# Designing a minibinder against an archaeal Gins51 protein

How does a small protein grip a surface that is both greasy and charged? The helices at this site mix leucine, isoleucine and aromatic side chains with lysine, arginine and glutamate, so a binder has to cover the nonpolar patches without stranding the charges beside them. The target is a Gins51 C-terminal domain-containing protein from Candidatus Verstraetearchaeota, possibly a single domain of it.

Target sequence: MYKKLIEIWLNEKNNKELQEIPQNFIEEMKIYLEKLKEDRESLRKLNEIEIKRVKLLLEKIIKIRKEKIVLKSIESAIDIFDEFIILLEKKTESPKRILVRILQDVSSFIGIDGKTYGPYKAEDVVSLPSQNAEVLIKRGVAIPIDRRPE

The starting binder is a helical protein of 68 residues that meets the target with its first and third helices.

Starting sequence: SNDMKLLITLLYELMRALKQGDFEEAEKVEEIAEKELKDPEYAKDFEEEKREMKEDYEEAFEEMAKEQ

Every structure here, and every verdict on binding, comes from computation rather than measurement. Each mutant is built on the running best and compared with it, and all mutations are in the binder.

1. L11→F, K19→E and Y42→F together are predicted to impair binding. On helix 1, F11 keeps the leucine's contact with target I6 and also reaches target W9. On helix 3, F42 rests against target N14 as the tyrosine does. The likeliest culprit is E19, which replaces a salt bridge to target E50 with two neighboring negative charges, though it is not tested alone. The starting design remains the running best.

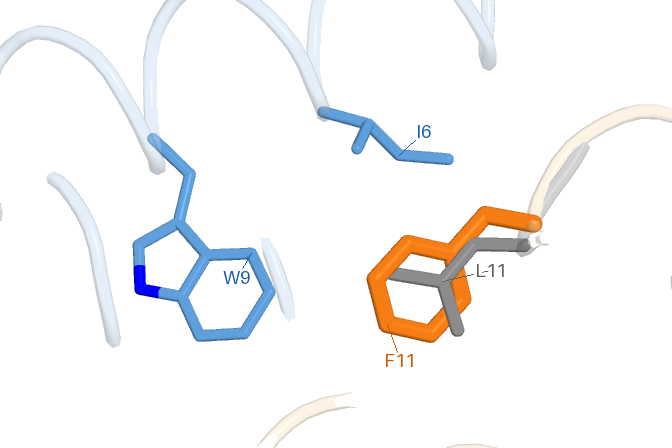
L11→F beside target I6 and W9, with the old side chain in gray, the new one in orange and target residues in blue. Throughout, dashed lines are the polar contacts of just the one model drawn; the discussion ignores those that don't recur across predictions.

2. M15→F is predicted to be advantageous. The methionine on helix 1 touches target Y2, E50 and R53. The phenylalanine gives up R53 but keeps the others, and binder K19 now also packs against target E50. A flat, rigid ring may suit the neighboring tyrosine better than a flexible chain does. This mutant becomes the running best.

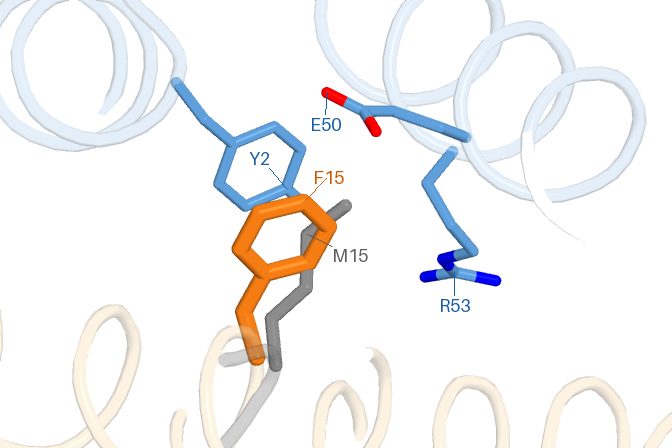
M15→F with target Y2, E50 and R53.

3. E63→Q leaves predicted binding essentially unchanged. Near the end of helix 3, a salt bridge to target K45 becomes a hydrogen bond. A neutral polar partner seems to serve this lysine about as well as an acid. The running best keeps E63.

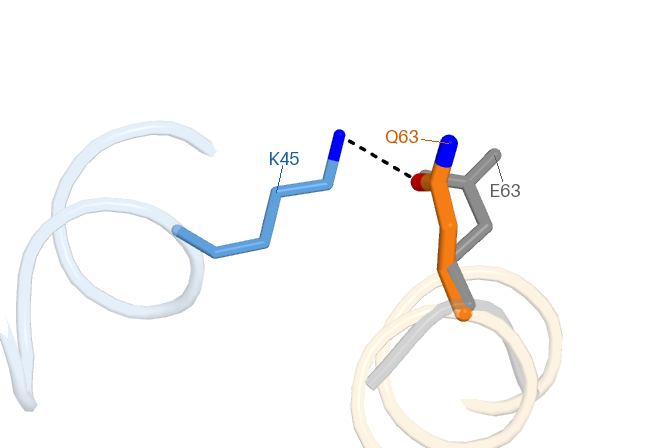
E63→Q with target K45.

4. F15→H with E52→G is predicted to be tolerated. Histidine, another flat ring, lies against target Y2 and E50 as phenylalanine does. In helix 3, glycine trades the glutamate's salt bridge with target R53 for a backbone hydrogen bond to it. Both mutations could be neutral, or they could offset each other. Neither is carried forward from this mutant.

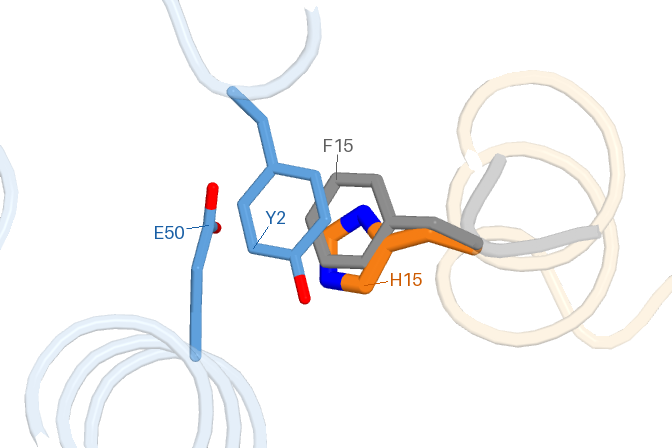
F15→H with target Y2 and E50.

5. For I8→Q, L11→A and E52→D, the predicted effect is negative. On helix 1, Q8 keeps target I6 and E7 but exchanges target K3 for L10, while A11 offers target I6 only a methyl group. The shorter D52 hardly reaches target R53. Binder E41 and Y42 gain polar contacts with target K13 and N14, but binder D56 and A60 lose packing on target K52 and I49. Thinner nonpolar cover around I6 plausibly contributes, and the mutant is dropped.

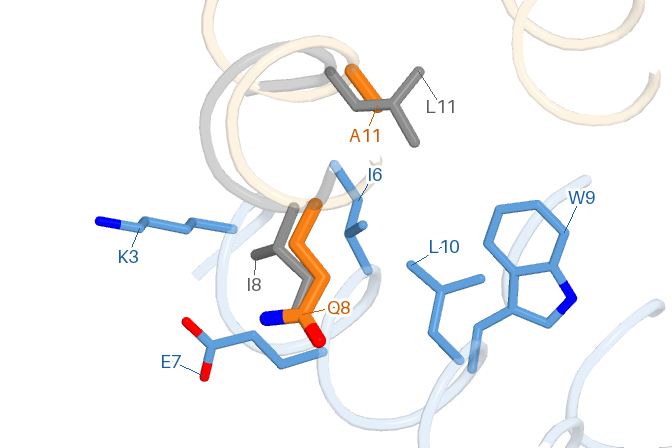
I8→Q and L11→A with target K3, I6, E7, W9 and L10.

6. D3→E, K28→E and E52→G are predicted to improve binding. Position 3 on helix 1 and position 28 on helix 2 have no lasting target contact before or after. G52 again replaces the salt bridge to target R53 with a backbone hydrogen bond. E28 might help by making the binder more negative opposite a lysine-rich surface, but the contacts do not explain the gain. All three mutations enter the running best.

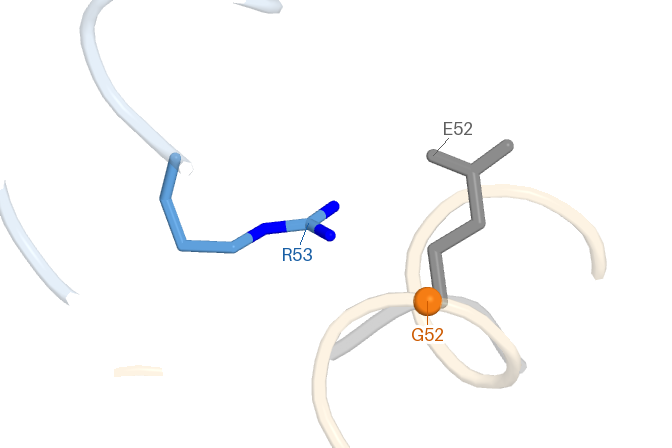
E52→G with target R53.

7. The predicted effect of T9→D with Y42→F is positive. On helix 1, threonine only grazes target K3, whereas aspartate forms a salt bridge with it. F42 loses the tyrosine's hydroxyl and still packs against target N14. The new charge pair is the more visible explanation, although the two mutations are not separated. Both are kept.

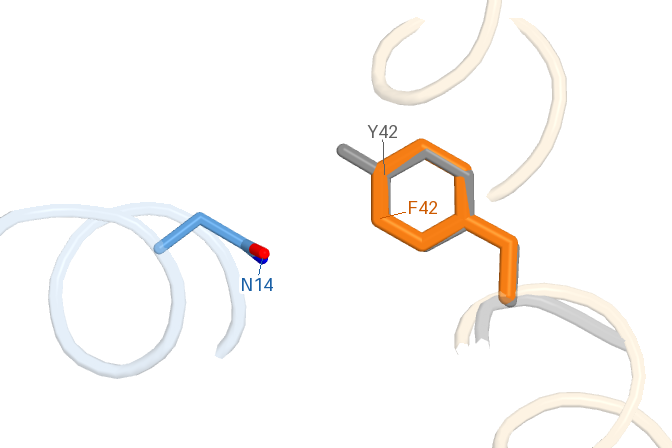
Y42→F with target N14.

8. Reverting with F15→M is predicted to be damaging. Methionine regains target R53 alongside Y2 and E50, and binder M53 now packs on target Y2. Touching more residues does not compensate, which agrees with mutant 2 and suggests that the shape of the ring matters. F15 stays.

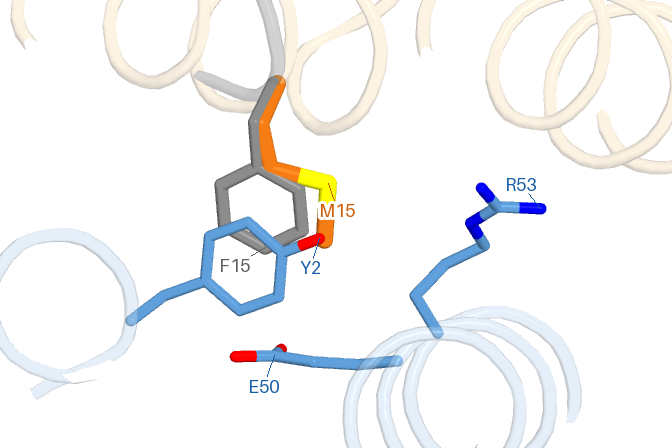
F15→M with target Y2, E50 and R53.

9. E49→K is predicted to impair binding severely. This glutamate on helix 3 lies against target W9 and forms salt bridges with target R53 and K60. With lysine, the complex cannot be modelled with confidence, so its new contacts are unknown. Placing a positive charge between basic residues would be expected to turn attraction into repulsion. The running best retains E49.

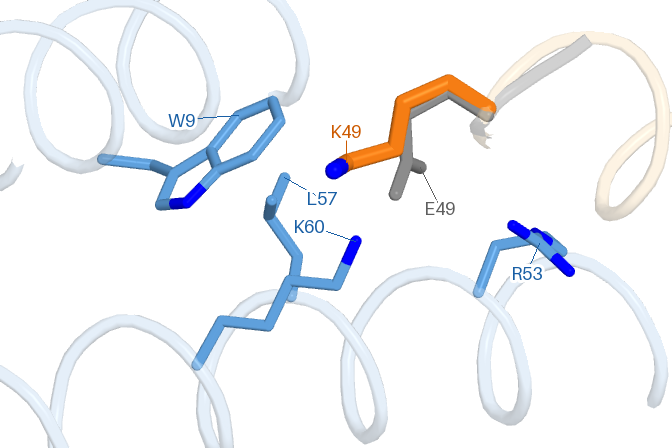
E49→K, laid onto the earlier design's pose, with target W9, R53, L57 and K60.

10. M4→T, F15→Y and D56→F have a strongly negative predicted effect. On helix 1, T4 only brushes target L10 and N14, which methionine covers, and Y15 stays on target Y2 while hydrogen bonding to target E50. On helix 3, F56 packs against target I49 and R53 but cannot replace the aspartate's salt bridges to target K52 and R53. Binder K19 also loses its packing on E50, and binder G52 its hydrogen bond. The lost charge pairs and packing may both count, and the mutant is discarded.

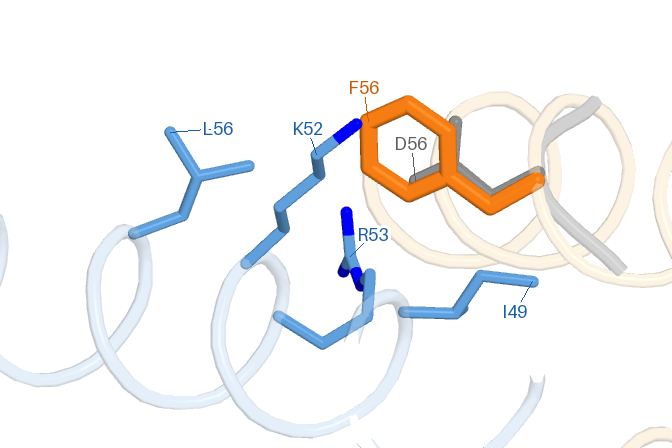
D56→F with target I49, K52, R53 and L56.

11. Combining F15→P and E49→L is predicted to be very damaging. Proline keeps target Y2, loses target E50 and is likely to distort helix 1. L49 packs on target W9, L57 and K60 and makes a backbone hydrogen bond to target R53, but the glutamate's salt bridges are gone. Binder E48 picks up target K60, without rescuing the design. Either mutation could account for the loss, and neither is kept.

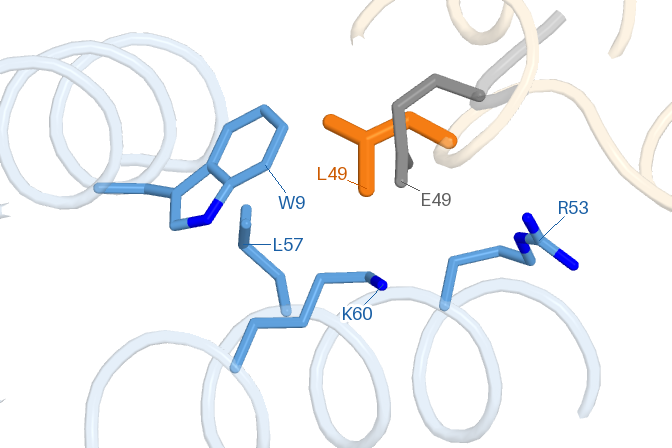
E49→L with target W9, R53, L57 and K60.

12. Y12→G and D56→Q are predicted to impair binding. Glycine removes the helix 1 ring that rests on target K3, leaving only glancing contact with K3 and I6. Q56 packs on target I49 and hydrogen bonds to target R53, but the salt bridges to K52 and R53 disappear, as does binder G52's hydrogen bond. Both sites probably pay a price, so the running best stands.

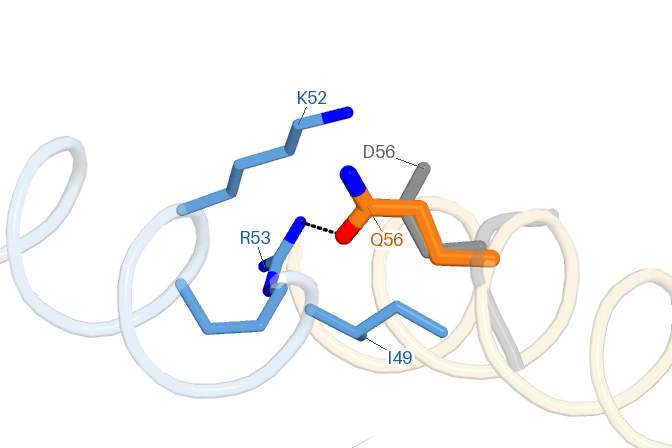
D56→Q with target I49, K52 and R53.

13. With F42→I, the predicted effect is negative. Phenylalanine packs against target N14, while isoleucine makes no persistent contact with the target. The shorter, branched side chain apparently cannot span the gap. F42 is retained.

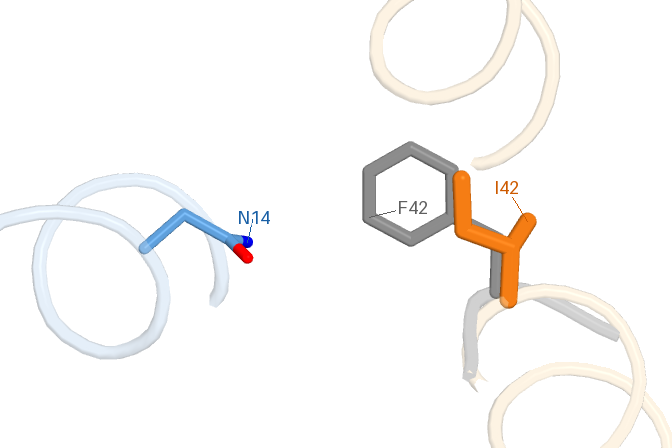
F42→I with target N14.

14. F42→L is predicted to be damaging. Leucine branches farther from the backbone than isoleucine, yet it too loses target N14. Since tyrosine and phenylalanine both make this contact, the position seems to need the reach of a ring and not just a greasy side chain. The running best is unchanged.

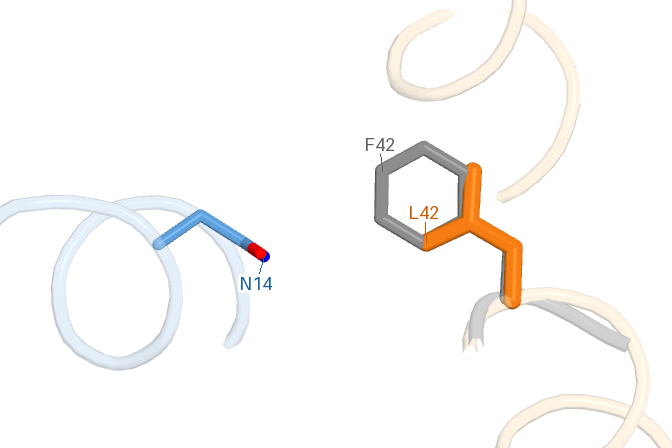
F42→L with target N14.

15. F15→L is predicted to impair binding. Leucine holds target Y2 but lets go of target E50. Added packing by binder D45 on target K13 and binder M64 on target K45 does not make up the difference. As with methionine, an aliphatic chain seems a poor substitute for the ring, so F15 remains.

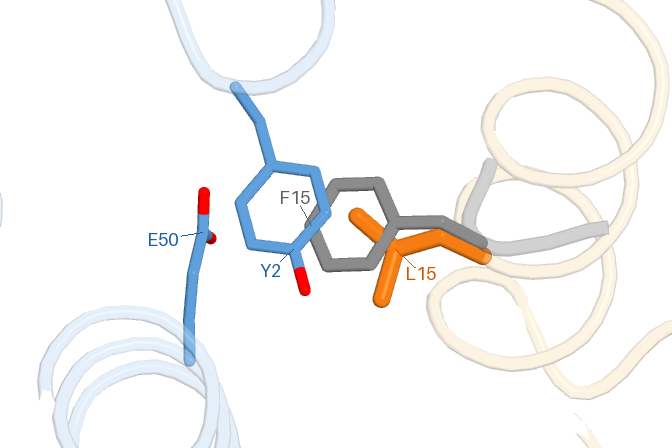
F15→L with target Y2 and E50.

16. M53→L is predicted to be tolerated. This helix 3 methionine only skims target Y2 and R53, and leucine settles against R53 alone. The closer contact brings no clear benefit, which suggests that the position contributes little. The running best keeps M53.

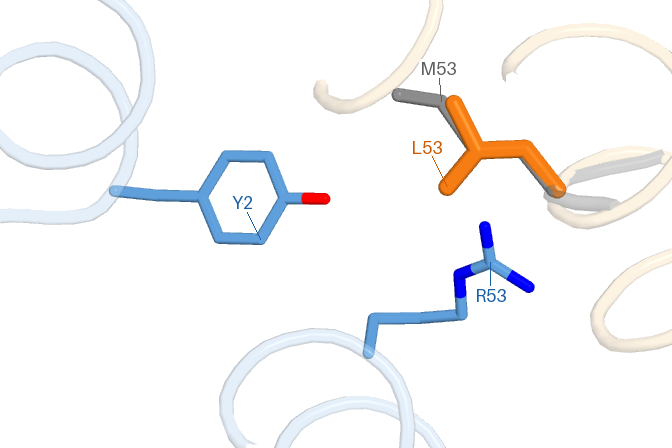
M53→L with target Y2 and R53.

17. A60→V with F61→Y makes no clear difference to predicted binding. Late in helix 3, valine contacts target K45 and I49 just as alanine does, and tyrosine takes over the phenylalanine's place on target L46. Binder D45 adds packing on target K13. This end of the interface seems to accept a little extra bulk without rewarding it, and the mutations are not adopted.

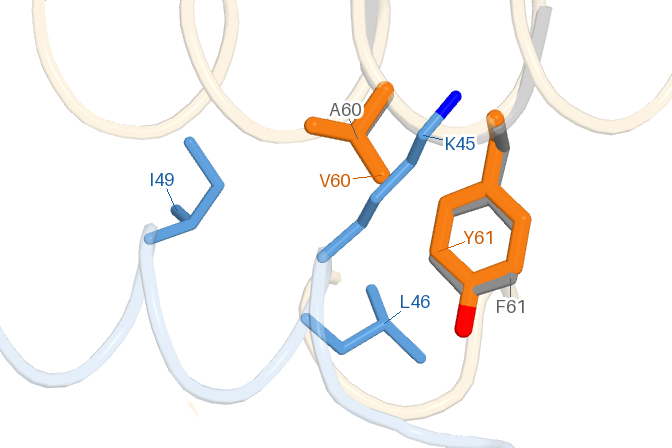
A60→V and F61→Y with target K45, L46 and I49.

The best design overall is mutant 7, carrying D3→E, T9→D, M15→F, K28→E, Y42→F and E52→G. It is predicted to bind far better than the starting design, and its interface is modelled with confidence.

Final sequence: SNEMKLLIDLLYELFRALKQGDFEEAEEVEEIAEKELKDPEFAKDFEEEKRGMKEDYEEAFEEMAKEQ

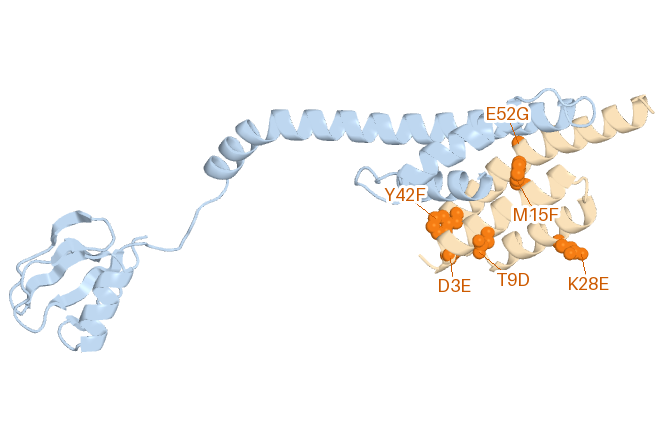
The final complex, with the target in pale blue, the binder in pale orange and the side chains that differ from the start as orange spheres.

Against this target, the predictions favor acids facing its basic residues. The clearest case is binder E49, paired with target R53 and K60. Binder D56 opposite target K52 and R53, and binder D9 opposite target K3, point the same way, although they change only alongside other mutations. The predictions also favor aromatic rings at binder position 15, against target Y2 and E50, and position 42, against target N14, with phenylalanine in both places in the best design.

Around these, the modelled interface keeps binder M4, L7, I8 and L11 over target I6 and L10, and binder Y12 on target K3. Binder Y57, A60, F61 and M64 cover target L46 and I49. Positions 53, 60, 61 and 63 accept conservative substitutions, and position 52 can do without its acid.

The predictions most clearly disfavor a positive charge at binder position 49 and the aliphatic replacements tried at 15 and 42. On evidence from combined mutations, they also argue against an acid at 19 facing target E50, an uncharged residue at 49 or 56, proline in helix 1, and trimming that helix's large contact residues.